# Substitutions in a nanobody against L-rhamnose mutarotase

The target was L-rhamnose mutarotase from Thermoplasmata.

Target sequence: MRYAFHLRLKEGSEEEYTRRHKNVWPEMLDLLKRAGIRNYSIFIDGTDVFGYWECDNPSATLSAINNSEINSKWQTFMSDIIITPPAERTGTGMDEVFYLP

Starting nanobody, numbered sequentially like the target: EVQLVESGGGLVQPGGSLTLSCAASGFDLRFNPMAWYRQAPGKKRELVAGISQAGFTDYMDSVKGRFTISRDNAKNSVYLQMNSLRAEDTAVYYCATIYFFFWQWITLGDEPNLWGQGTLVTVSS

All structures and effects on binding described here were computed, and none was tested experimentally.

Variant 1. W103V and Q104K changed neighboring residues in the binder's CDR3 loop, where W103 lay against target L7 and I82, and Q104 against target F5. As a result of the pair, predicted affinity fell sharply. No reliable binding pose emerged, so neither substitution could be singled out.

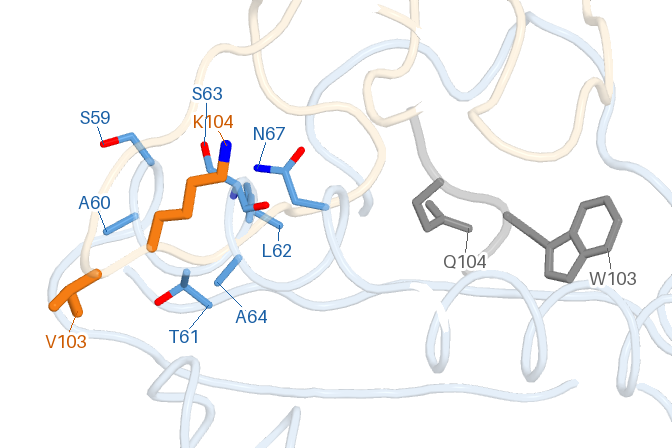
W103V and Q104K, overlaid on the earlier pose near target S59, L62 and S63, with old side chains gray, new ones orange and target residues blue. Throughout, dashed lines are the polar contacts of just the one model drawn; only those that persist from model to model count as bonds in the text.

Variant 2. Y99Q replaced a CDR3 tyrosine that rested on L62 and S63 in a target helix. It was expected to lower affinity greatly. The variant could not be placed on the target with confidence, perhaps because glutamine lacked the ring's broad packing surface.

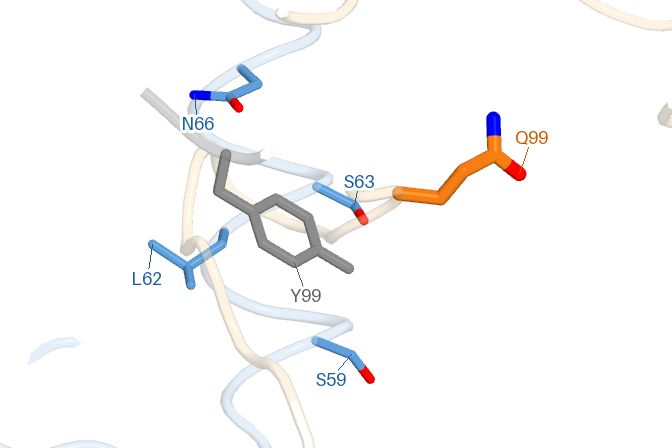
Y99Q, overlaid on the earlier pose near target L62 and S63.

Variant 3. W105Y put a smaller ring on a CDR3 residue whose backbone hydrogen-bonded to that of target G91. Introducing it greatly decreased predicted affinity and left the pose uncertain. Tyrosine can make the same backbone bond, so that contact did not explain the loss.

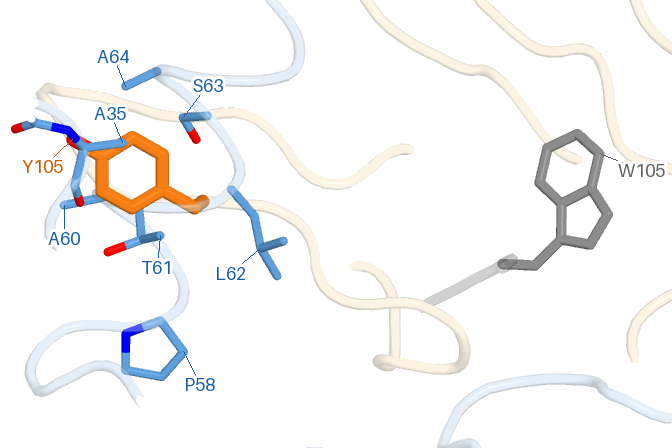
W105Y, overlaid on the earlier pose near target R34, P58 and L62.

Variant 4. F102E and P112Y altered CDR3, where F102 only grazed target L7 and P112 had no lasting contact. In the model, the pair looked like a large upgrade, and it became the running best. E102 packed against target F5 and Y40 and hydrogen-bonded to Y40, whose hydroxyl is a good partner for a carboxylate. Y112 met target S59, while in CDR2, A54 gained contact with target S72, and F56 with target Q75 and T76. Either substitution could have contributed.

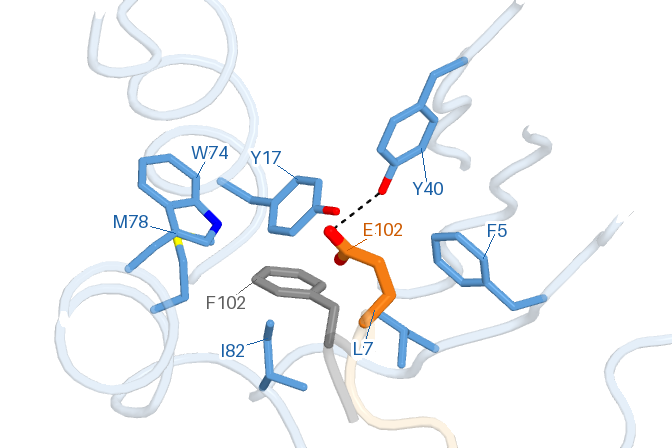
F102E with target F5, L7 and Y40.

Variant 5. A54S and D58M changed CDR2. A54 touched target S72 and Q75, while D58 lay along target T84, P86 and A87 and hydrogen-bonded to the A87 backbone. Introducing both was predicted to leave binding about the same, and they were not kept. S54 made only glancing contact, and M58 stayed on target P86 and A87 without the hydrogen bond, suggesting that this bond was dispensable.

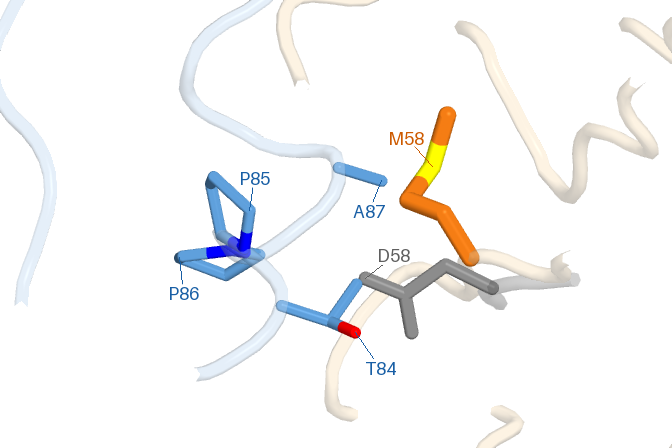
D58M with target T84, P86 and A87.

Variant 6. P33G removed a CDR1 proline that touched target N66, and Y99R replaced the ring lying on target S59, L62 and S63. As a result, computed affinity dropped steeply. G33 lost steady contact, although R99 still reached target L62 and hydrogen-bonded to S63. A looser CDR1, the missing aromatic ring, or both may have outweighed the new bond.

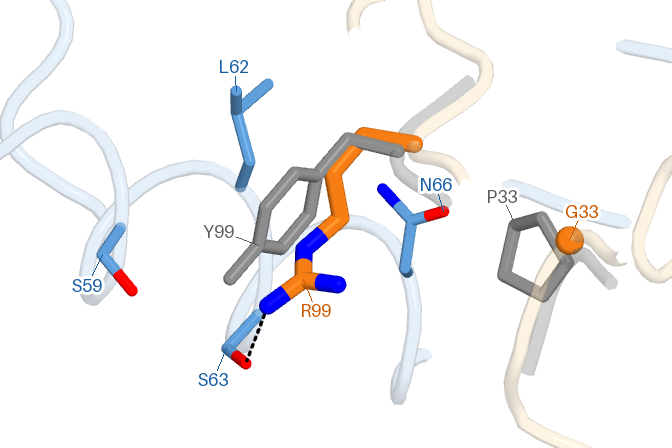
Y99R and P33G with target S59, L62, S63 and N66.

Variant 7. P33Q and W105E replaced the proline on target N66 and the tryptophan that now leaned on target A87 while bonding to the G91 backbone. The pair was expected to weaken binding severely. No dependable pose was found. Lost ring packing was a plausible cause, but the two effects could not be separated.

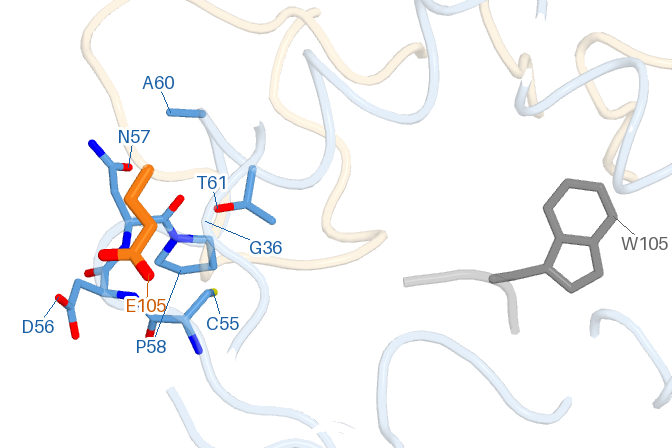
W105E, overlaid on the earlier pose near target D56, N57 and P58.

Variant 8. Y112Q exchanged the binder tyrosine that sat against target S59. Introducing it left predicted affinity essentially unchanged, and tyrosine was retained. Q112 scarcely reached S59, so this contact seemed to matter little, pointing to F102E as the likelier source of the gain in variant 4.

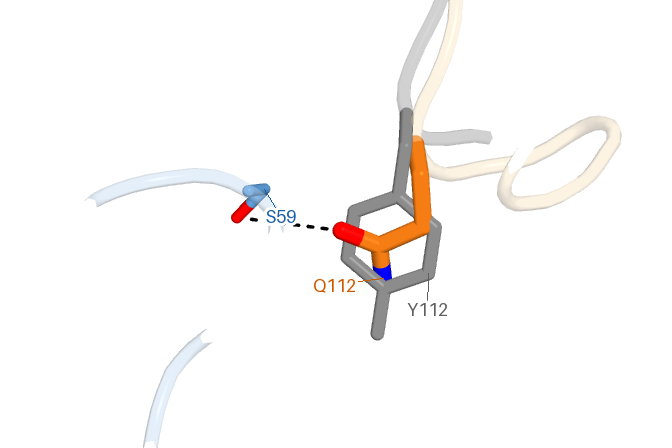
Y112Q with target S59.

Variant 9. I98V shortened a CDR3 residue that only brushed target N66. The modeled result looked like a wash, and it was not carried forward. Valine brushed N66 too, so the missing methyl group probably did little at the interface.

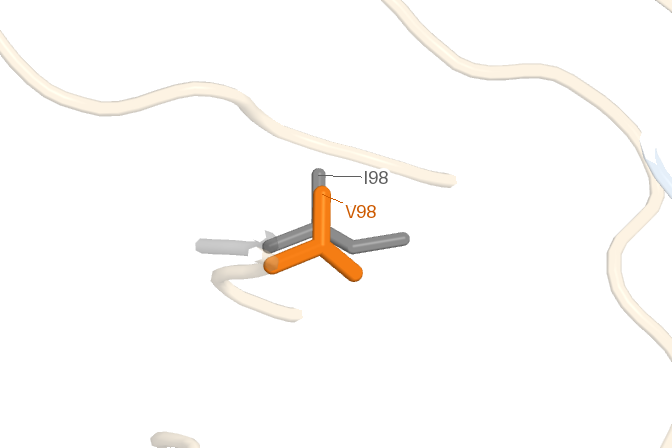
I98V, with no target residue close enough to be drawn.

Variant 10. I106S put a small polar side chain where a CDR3 isoleucine packed against target Y3 and L62. Introducing it was predicted to lower binding sharply. S106 only skimmed target G91 and T92, and hydrogen bonds from binder W105 to target G91 and binder D58 to target A87 disappeared. The isoleucine's hydrophobic packing probably helped seat the surrounding interface.

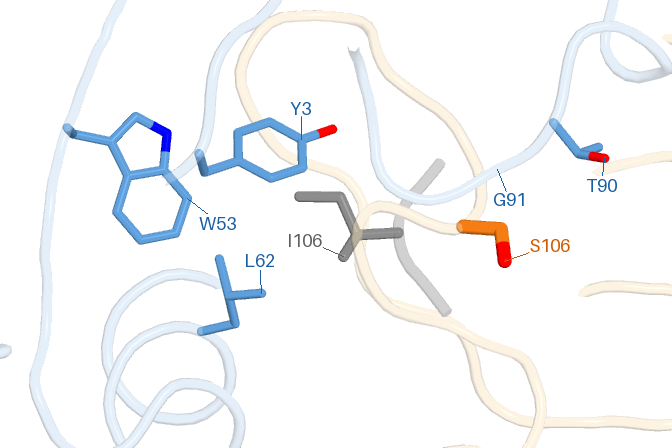
I106S with target Y3, L62 and G91.

Variant 11. F100V and L108V shrank two CDR3 side chains. F100 touched target Q75 and bonded through its backbone to target N66, while L108 covered target M1, P58, S59 and L62. As a result of the pair, predicted affinity decreased greatly. V100 kept the backbone bond but lost Q75, and V108 no longer reached S59 or L62. Binder A54 and F56 also lost contacts. Valine was probably too short at one or both sites.

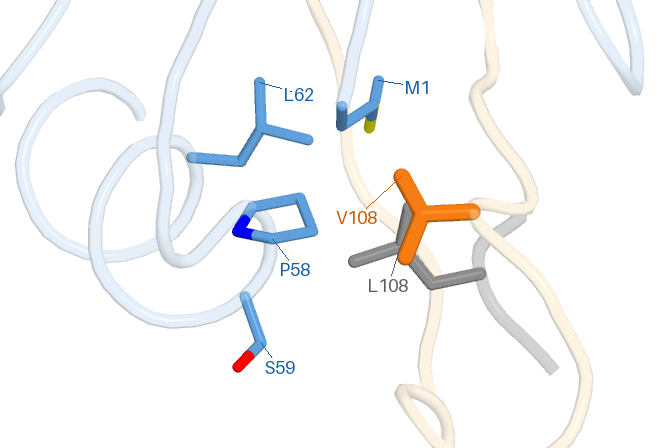
L108V with target M1, P58, S59 and L62.

Variant 12. D58S and F100N replaced the aspartate along target T84, P86 and A87 and the phenylalanine beside target N66 and Q75. They were expected to reduce affinity heavily, and the model settled on no clear pose. Together with variant 11, this hinted that binder position 100 needed a ring, though neither variant isolated it.

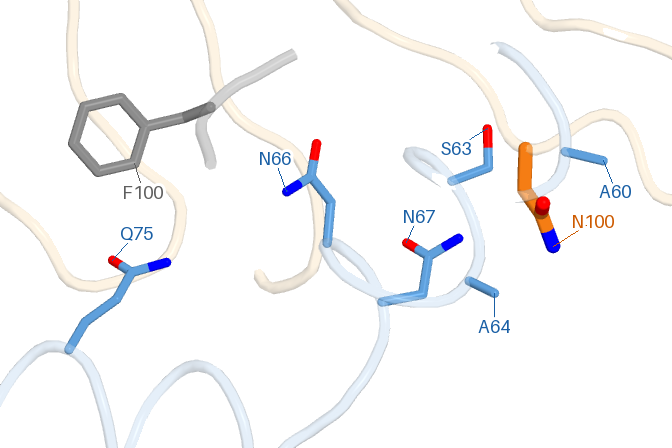
F100N, overlaid on the earlier pose near target N66, N67 and Q75.

Variant 13. W103G removed a binder side chain that spanned target L7, Q75, M78, S79 and I82. Introducing it caused a large fall in computed affinity. The G103 backbone hydrogen-bonded to target Q75 and T84, but binder A54 and F56 lost their packing. The new bonds apparently could not replace a large ring on this partly hydrophobic patch.

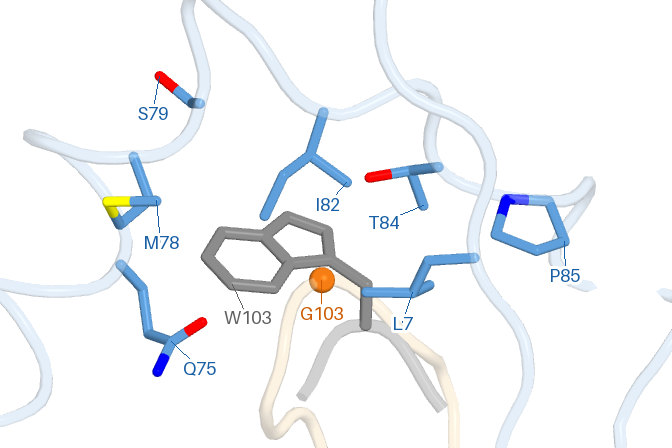
W103G with target L7, Q75, M78 and I82.

Variant 14. D58G removed the CDR2 side chain at a position that touched target T84, P86 and A87 and bonded to the A87 backbone. In the model it looked like an upgrade, and it became the running best. G58 barely reached T84 and A87, and binder A54 lost target S72, so the contacts did not explain the gain. Glycine may have relieved crowding against the target loop, which the methionine of variant 5 would not have done.

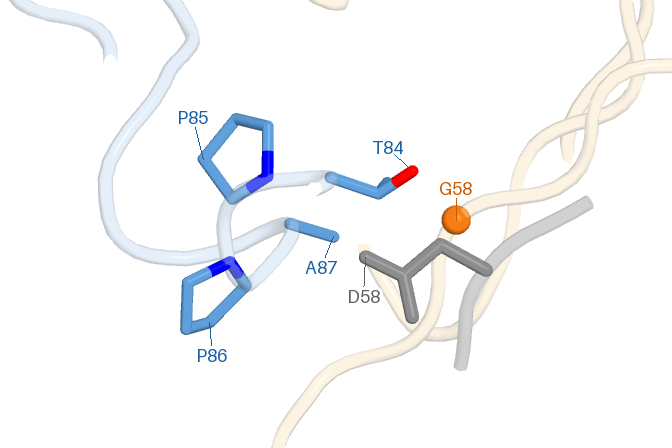
D58G with target T84, P86 and A87.

Variant 15. F100Y added a hydroxyl to the binder residue whose backbone bonded to target N66. Introducing it was predicted to leave binding much as it was, and phenylalanine stayed. Y100 kept that bond and both packed against and hydrogen-bonded to target Q75, while binder F56 and W103 lost target S79. These changes may have canceled out.

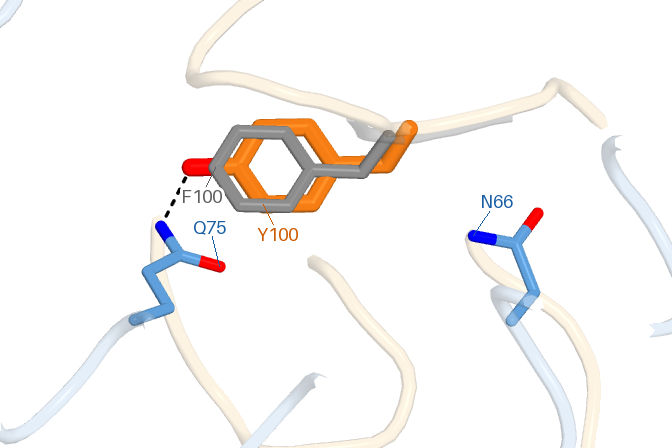
F100Y with target N66 and Q75.

Variant 16. W105Y and T107D changed CDR3 beside a target loop. W105 touched target A87 and bonded through its backbone to T90 and G91, while T107 only grazed target G91 and T92. With both substitutions, predicted affinity held roughly level, and neither was kept. Y105 retained the backbone bonds but lost A87, and D107 packed against G91 with a backbone-to-backbone hydrogen bond. The contrast with variant 3 could reflect compensation by D107 or support from the substitutions adopted since.

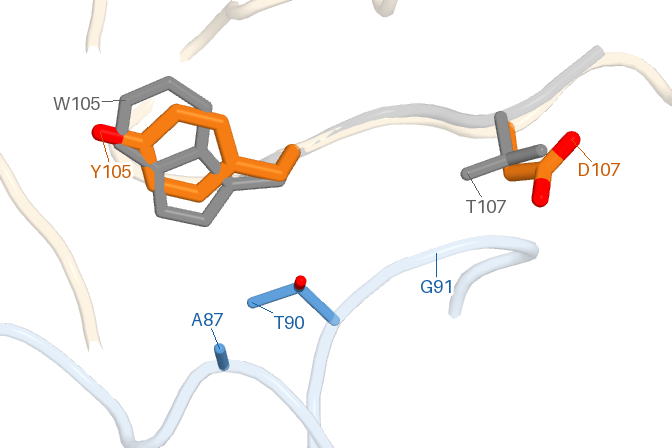
W105Y and T107D with target A87, T90 and G91.

Variant 17. S52T altered a CDR2 residue with no stable target contact, and T107E replaced the threonine skimming target G91 and T92. The pair was expected to raise affinity and became the running best. T52 still made no steady contact, whereas E107 packed against target G91 and paired with its backbone. Binder Q53 also gained a hydrogen bond to target N67. T107E had the more direct role, but an indirect effect of S52T through neighboring Q53 remained possible.

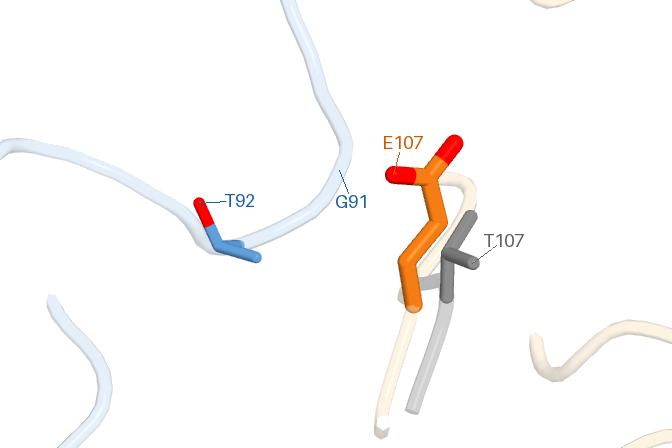
T107E with target G91 and T92.

Variant 17 was the best overall. It carried S52T, D58G, F102E, T107E and P112Y, and was predicted to bind far better than the start, with a confidently modeled interface.

Final sequence: EVQLVESGGGLVQPGGSLTLSCAASGFDLRFNPMAWYRQAPGKKRELVAGITQAGFTGYMDSVKGRFTISRDNAKNSVYLQMNSLRAEDTAVYYCATIYFFEWQWIELGDEYNLWGQGTLVTVSS

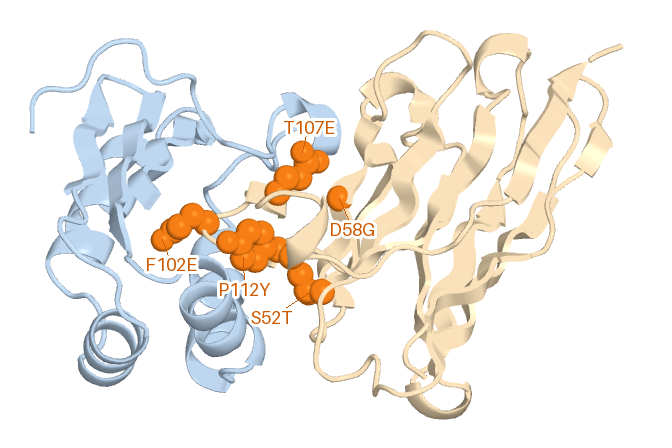
The final complex, with the target pale blue, the binder pale orange and side chains that differ from the start as orange spheres.

The predictions favored an interface carried mainly by CDR3, with large aromatic or aliphatic side chains on the target's nonpolar patches. Single substitutions gave the clearest support for binder Y99 on target L62, W103 on target L7, M78 and I82, and I106 on target Y3 and L62. Paired substitutions suggested keeping P33, an aromatic ring at 100 and L108 in the binder. Binder F101 sat among target L32, Y40, W53, L62 and I65 but was never varied. Tryptophan was the safer choice at binder position 105, where tyrosine's effect depended on context.

Around this core, the predictions favored a binder with glycine at 58, glutamate at 102 bonding to target Y40, and, together with T52, glutamate at 107 against target G91. Binder positions 98 and 112 tolerated the changes tried. The main thing to avoid was replacing the bulky CDR3 anchors with small or polar residues, even where these offered new hydrogen bonds.